A phenylalanine juts from a helix of our target, a YCII-related domain-containing protein from Alphaproteobacteria, placing an oily ring right beside a charged glutamate. How should a binder meet such a mixed surface?

Target sequence: MGVIPEGHTLFVVDIEYVVPFEQIEPVLEPHMAFVKQGYADGHFLCSGPKNPRTGGIVIAIGETLAAIEALMAEDPFVSAGVVKVQITEFAASNRHPVLV

Starting minibinder, 89 residues: SPDVDRVMEIVRTGIPEAEIAEIVDRRISDDEFLFRLMDRFEEAIDADDFDSDAALRAVRALRRISQGGSPEVAEEARRLGMDALRFLQ

Backbone model:
């Protein structure tokens, strides 16, 4: 099992939109690029919209809360101020066998 | 409407994307046209019938509509734009 490297834990990144649609749209393409890179670099396990659609959830993989906070600060949604983000670290003590 | 069909074709193909803006701008005072176009977007969104590139083009069109349309049109464009974001995360 290698999806969650030794010394790494999981983080729920709870993202909520805080501006109207017109202010979100110009930041979408750079945000999509950030998300794609995060998956490519092994930082993200899964992500998607919330139901109801107030924002999204990212499950991130990292060593520390500070590292994930620094990563998410690079998200164009965050730097443009169009979302608020709450990050909760948790120990994946009980895991599906396909995870670390 | 030939203009609705043309926008939908370009949203799906991306060729030529600039024509979407031209059609929307030309018809920006035509609430009936804009609601028909938005109904077609909603049908595609609800059917999961957009890939992410088409969804992005639709969202860009909706932003243009929300900024130039009447208050009622703009409100609908914002609602649909927020809903379409699900394809882009």
């Amino acid at each position: 099992m290698g999806v969650i490297p030794e010394g790494h834990t999981l983080f729920v990144v709870d993202i909520e939109y805080v501006v109207p649609f017109e202010q979100i749209e110009p930041v979408l393409e750079p945000h999509m690029a950030f998300v794609k890179q995060g998956y490519a670099d092994g930082h993200f396990l899964c992500s998607g919209p919330k139901n109801p659609r107030t924002g999204g959830i990212v499950i991130a993989i990292g060593e520390t809360l500070a590292a994930i906070e620094a990563l998410m600060a690079e998200d164009p949604f965050v730097s443009a101020g169009v979302v608020k983000v709450q990050i909760t670290e948790f120990a994946a003590s009980n895991r599906h066998p396909v995870l670390v | 409407s030939p203009d609705v069909d043309r926008v939908m074709e370009i949203v799906r193909t991306g060729i030529p994307e600039a024509e979407i803006a031209e059609i929307v701008d030309r018809r920006i005072s035509d609430d009936e046209f804009l609601f028909r176009l938005m109904d077609r977007f909603e049908e595609a969104i609800d059917a999961d019938d957009f890939d992410s590139d088409a969804a992005l083009r639709a969202v860009r069109a909706l932003r243009r509509i929300s900024q130039g349309g009447s208050p009622e049109v703009a409100e609908e464009a914002r609602r649909l734009g927020m809903d379409a974001l699900r394809f882009l995360q």

That ring is the target's Phe21, and the binder faces it with its fourth and fifth helices. Each mutant is made from, and compared with, the working design, meaning the best binder so far. All structures and binding effects here are computed, and would need experiments to confirm them.

Q: What happens if we mutate arginine 78 to phenylalanine, in the binder's fifth helix?

A: The mutant is a poorer predicted binder. Arg78 forms a salt bridge with the target's Glu22, which a phenyl ring cannot do. That loss may be the cause, but the model cannot place the mutant reliably. Arginine stays.

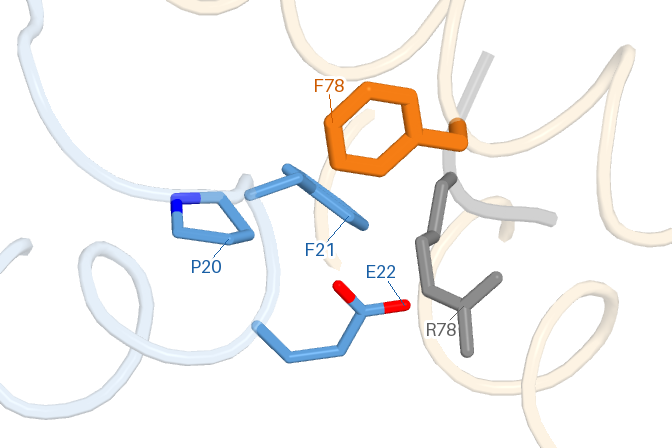
Arginine 78 to phenylalanine, with the old side chain gray, the new one orange, and target residues Pro20, Phe21 and Glu22 blue. Throughout, dashed lines are the polar contacts of just the one model drawn; only those that persist from model to model count as bonds in the text.

Q: And leucine 85 to glutamate, in the same helix?

A: This is predicted to diminish binding sharply. Leu85 nestles against the target's Tyr17, Ile24 and Leu28. No dependable structure emerges for the mutant, but burying a charge among those largely nonpolar side chains is probably costly. We keep leucine.

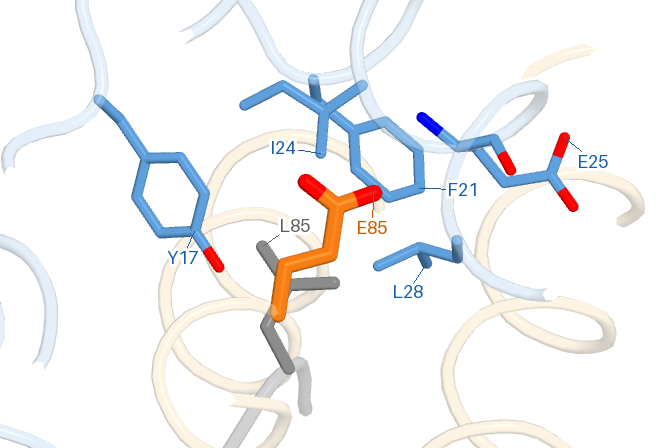
Leucine 85 to glutamate, among target residues Tyr17, Phe21, Ile24, Glu25 and Leu28.

Q: What about leucine 56 to valine, in the fourth helix?

A: Predicted binding is about the same, so leucine remains. Both side chains touch the target's Leu28 and Glu29, suggesting that a shorter hydrophobic group can do this job.

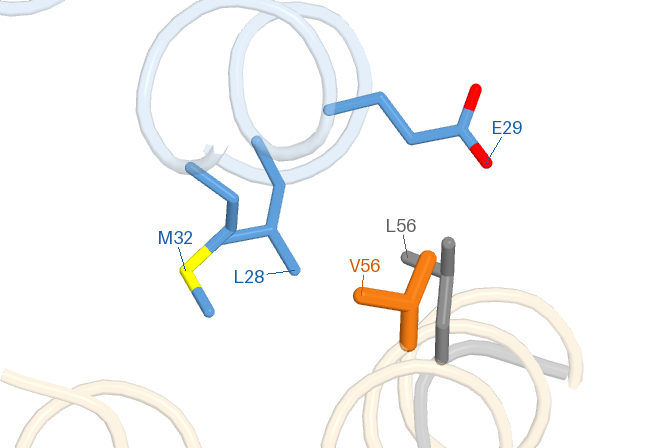
Leucine 56 to valine, near target residues Leu28, Glu29 and Met32.

Q: Suppose we change glycine 81 to methionine, in the fifth helix?

A: By the model, this mutant is far less likely to bind, and it is set aside. Gly81 only grazes the target's Phe21. Methionine may need more room than exists here, though its placement is too uncertain to tell.

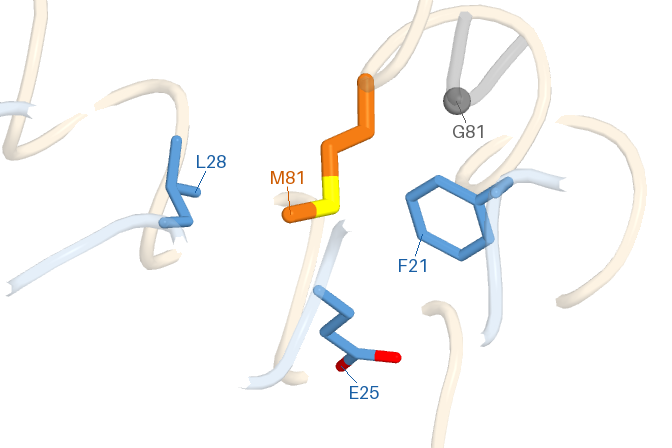
Glycine 81 to methionine, near target residues Phe21, Glu25 and Leu28.

Q: How does serine 66 to arginine, in the fourth helix, fare?

A: It is expected to be a weaker binder, so serine stays. Ser66 lies against the target's Glu22 and hydrogen bonds to it. Arginine offers a complementary charge, yet yields no trustworthy arrangement of the complex. Perhaps it is too long for so close a contact.

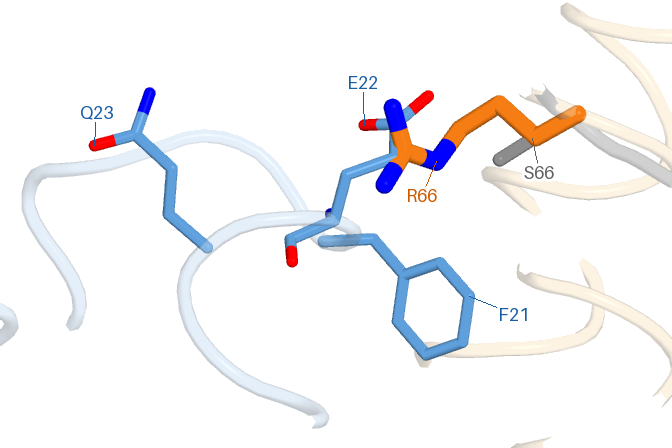
Serine 66 to arginine, with the mutant overlaid on the earlier design's pose, beside target residues Phe21, Glu22 and Gln23.

Q: What do you expect from arginine 86 to glycine, in the fifth helix?

A: The mutation is predicted to boost binding, and it enters the working design. Arg86 rests against the target's Pro49 and Arg53, bringing two positive charges together. Glycine merely brushes the target's Tyr17, Gly48 and Pro49. Meanwhile the binder's Asp83 reaches Arg53, and its Gln89 gains a backbone hydrogen bond to the target's Ser47. Relief of charge repulsion plausibly lets these neighbors settle in.

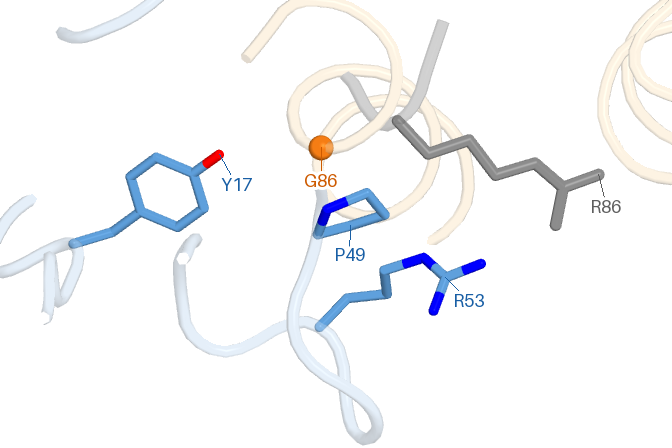
Arginine 86 to glycine, near target residues Tyr17, Pro49 and Arg53.

Q: And aspartate 48 to asparagine, in a binder loop?

A: Expected binding hardly moves, and aspartate is retained. Asp48 has no consistent partner here, whereas asparagine hydrogen bonds to the target's Arg53, as does the backbone of the binder's Ile45. The fourth helix, however, loses some packing with the target's Phe21 and Glu25, so gains and losses may cancel.

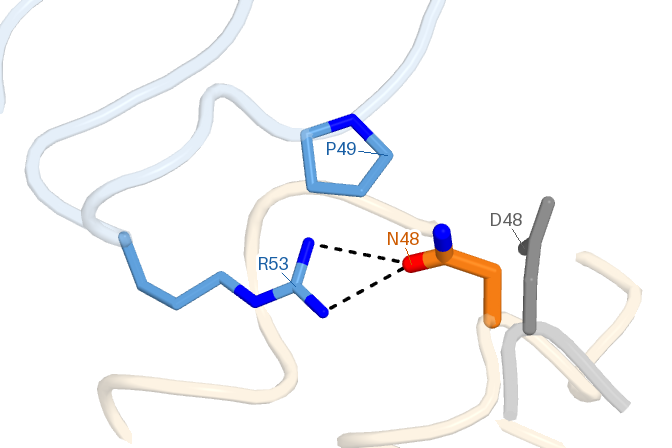
Aspartate 48 to asparagine, with the old binder overlaid on the new pose, near target residues Pro49 and Arg53.

Q: What follows from leucine 62 to asparagine, in the fourth helix?

A: We get a poorer predicted binder and keep leucine. Both residues contact the target's Phe21, but a polar amide probably suits that ring less well. Despite new contacts elsewhere, the binder's Arg63 and Ser66 also lose their hydrogen bonds to the target's Glu22.

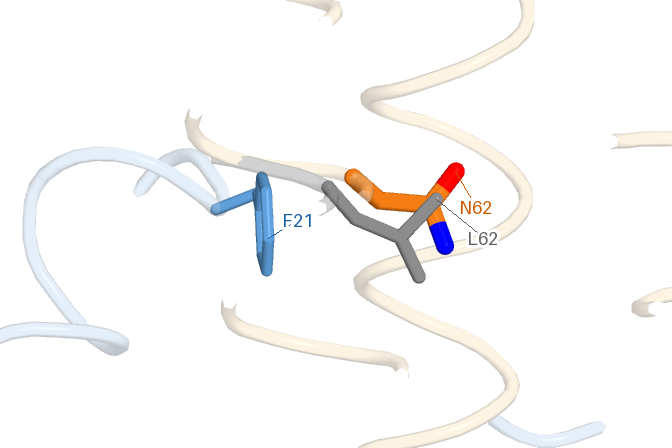
Leucine 62 to asparagine, beside the target's Phe21.

Q: What about glutamine 89 to tyrosine, at the binder's C-terminus?

A: This mutant is expected to be a stronger binder and becomes the working design. Glutamine hydrogen bonds to the target's Tyr17. Tyrosine instead fits against the target's Ile15, Tyr17, His31, Val58, Asp75 and Phe77, and hydrogen bonds to Asp75, while the backbone bond to Ser47 persists. A ring tipped with a hydroxyl seems well matched to a largely hydrophobic pocket containing an acid.

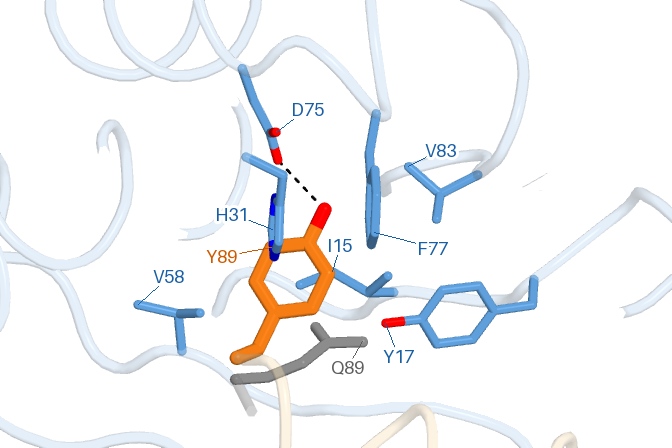
Glutamine 89 to tyrosine, among target residues Ile15, Tyr17, His31, Val58, Asp75 and Phe77.

Q: How does methionine 82 to tyrosine, in the fifth helix, turn out?

A: It is a much poorer predicted binder, so methionine stays. Met82 leans on the target's Phe21. Tyrosine touches both Phe21 and Tyr17 and hydrogen bonds to the target backbone at Val19 and Phe21. But the binder's Asp46 loses a salt bridge to Arg53, and its Leu85 a backbone bond to Tyr17. The rigid ring may shift the whole interface to make its own contacts.

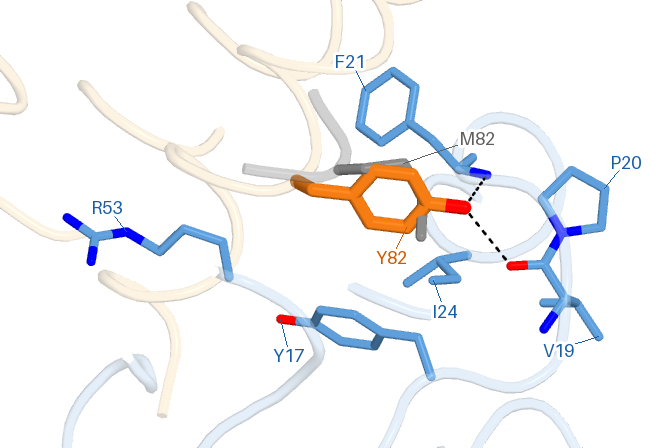
Methionine 82 to tyrosine, near target residues Tyr17, Val19, Pro20, Phe21 and Ile24.

Q: Suppose we mutate phenylalanine 87 to valine, also in the fifth helix?

A: That is predicted to diminish binding greatly, and we drop it. Phe87 covers the target's Pro49 and Arg53, while valine makes no lasting contact. Aromatic faces pair well with proline rings and arginine side chains, and valine offers no such face.

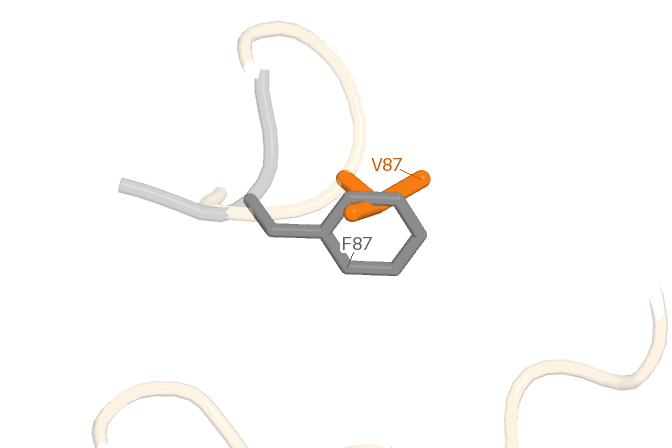
Phenylalanine 87 to valine, with the old binder overlaid on the new pose and no target residue close enough to draw.

Q: And phenylalanine 87 to leucine?

A: This mutant, too, is far less likely to bind, by the model. Leucine is larger than valine but likewise fails to hold the target's Pro49 and Arg53. Hydrophobicity alone appears insufficient, and phenylalanine remains.

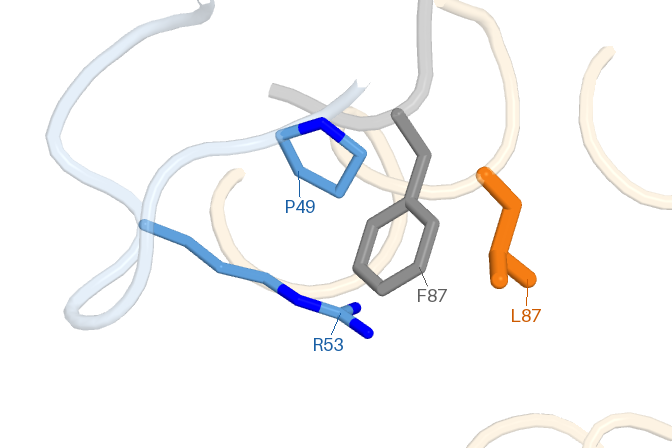
Phenylalanine 87 to leucine, near target residues Pro49 and Arg53.

Q: What happens with serine 52 to methionine, in the fourth helix?

A: The result is expected to be a much weaker binder, so we keep serine. Ser52 just skims the target's Met32, and methionine makes fuller contact with it. Elsewhere, though, the binder's Tyr89 and Leu85 lose hydrogen bonds to the target's Asp75 and Tyr17, respectively. Added bulk may tilt the binder away from more valuable interactions.

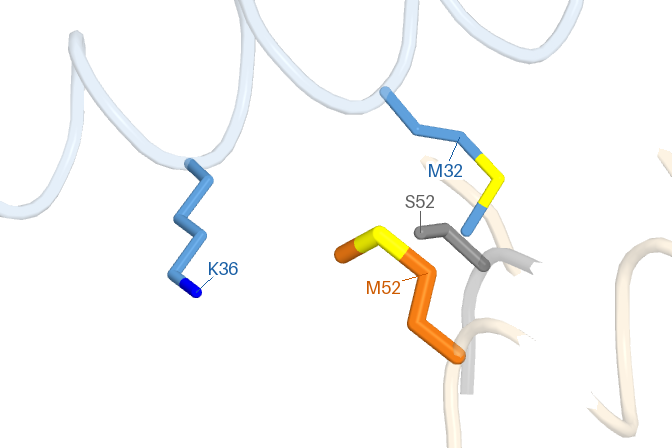
Serine 52 to methionine, with the old binder overlaid on the new pose, near target residues Met32 and Lys36.

Q: How about arginine 63 to tyrosine, in the same helix?

A: This is a better predicted binder, and we carry it forward as the working design. By now Arg63 touches the target's Phe21 and Glu25 without the salt bridge it has in the starting design. Tyrosine keeps both contacts and adds Glu22, so its broad ring probably covers this surface better at little electrostatic cost.

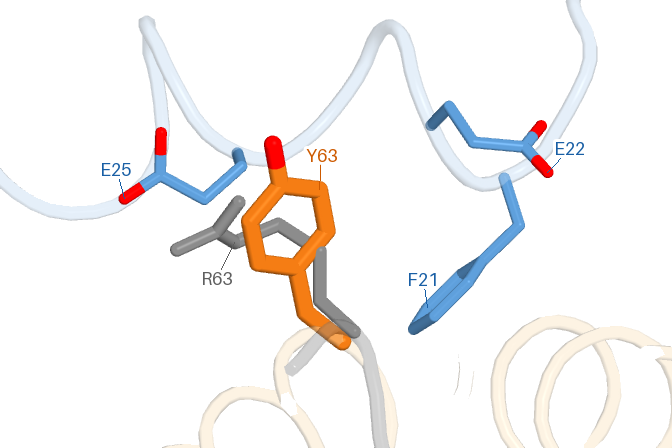
Arginine 63 to tyrosine, beside target residues Phe21, Glu22 and Glu25.

Q: What does phenylalanine 87 to isoleucine do?

A: It is predicted to diminish binding and is not kept. Both side chains touch the target's Pro49, so the contacts alone do not explain the difference. Taken with valine and leucine, it suggests a preference for a flat ring.

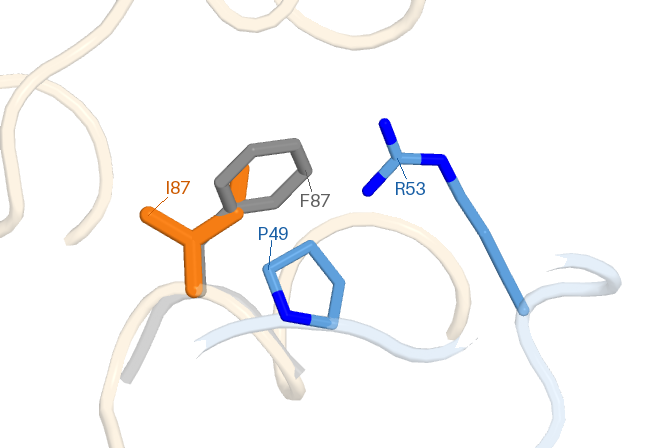
Phenylalanine 87 to isoleucine, near target residues Pro49 and Arg53.

Q: How does glycine 81 to methionine behave in the present working design?

A: The model finds it less likely to bind, and glycine stays. Methionine presses on the target's Phe21, which glycine scarcely reaches, but the binder's Leu62 and Arg78 lose that ring, and its Val59 loses the target's Leu28. Crowding would explain both results at this position.

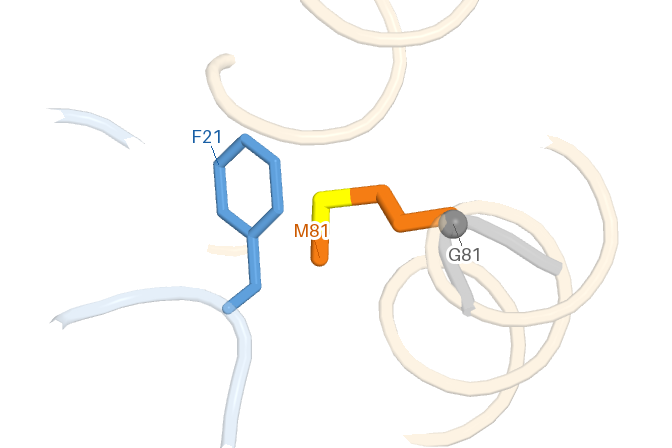
Glycine 81 to methionine, beside the target's Phe21.

Q: And arginine 78 to serine?

A: Predicted binding is essentially unchanged, so arginine remains. Serine still touches the target's Phe21 and replaces the Glu22 salt bridge with a hydrogen bond. Recall phenylalanine at this position: a polar partner for Glu22 may matter more than a positive charge.

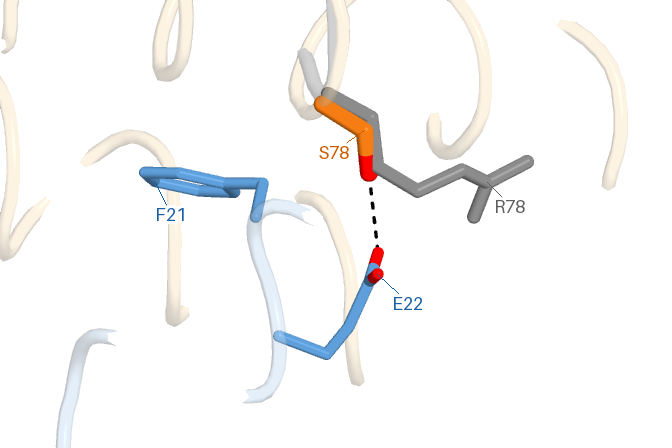
Arginine 78 to serine, near target residues Phe21 and Glu22.

Q: What about aspartate 53 to threonine, in the fourth helix?

A: The mutant is about as likely to bind, by the model, and we retain aspartate. Asp53 forms a salt bridge with the target's Lys36, while threonine finds no regular partner. That bridge apparently contributes little.

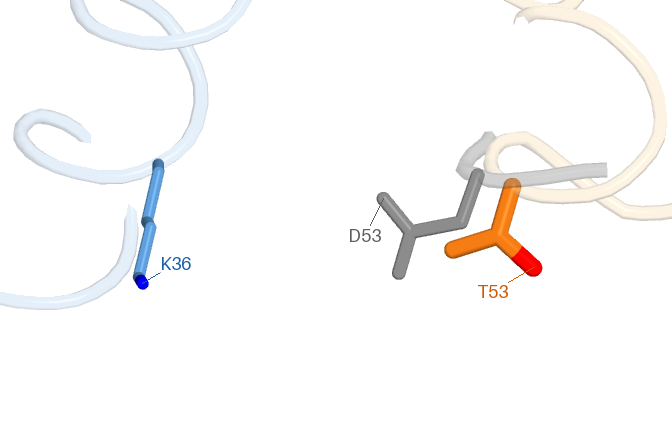
Aspartate 53 to threonine, near the target's Lys36.

Q: What do you expect from aspartate 83 to tyrosine, in the fifth helix?

A: It is a poorer predicted binder, so aspartate stays. Either residue lies against the target's Arg53, leaving no clear explanation in the contacts. Losing a negative charge beside that arginine is one possibility.

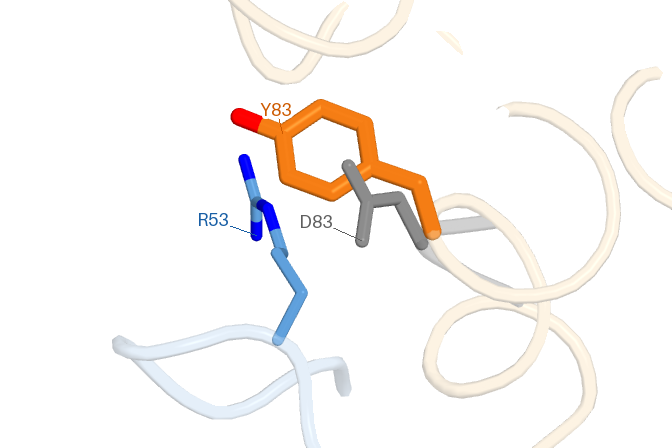
Aspartate 83 to tyrosine, beside the target's Arg53.

The best design overall combines arginine 86 to glycine, glutamine 89 to tyrosine and arginine 63 to tyrosine, and is a far better predicted binder than the start.

Its sequence: SPDVDRVMEIVRTGIPEAEIAEIVDRRISDDEFLFRLMDRFEEAIDADDFDSDAALRAVRALYRISQGGSPEVAEEARRLGMDALGFLY

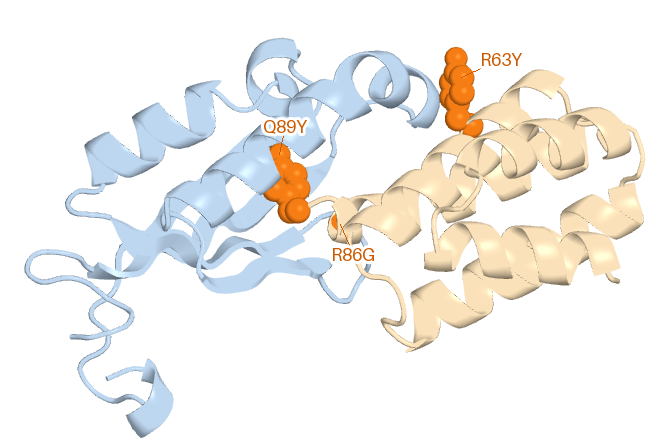
The whole final complex, with the target pale blue, the binder pale orange, and the changes at positions 63, 86 and 89 as orange spheres.

So what does this target want? The predictions favor a hydrophobic collar around its Phe21, built from the binder's Val59, Leu62, Tyr63, Met82 and Leu85, with leucine or valine at 56 meeting the target's Leu28. They favor tyrosine at binder position 89, reaching the target's Asp75, and phenylalanine at 87 over its Pro49. The target's Glu22 appears best served by polar binder residues, serine at 66 and arginine or serine at 78. Near its Arg53, the model prefers the binder's glycine at 86 and aspartate at 83.

On the binder, the predictions argue against arginine at 86, polar or charged replacements at 62 and 85, aliphatic substitutes at 87, and added bulk at 52, 66, 81 or 82. A larger side chain can gain contacts of its own and still leave the modelled interface worse off.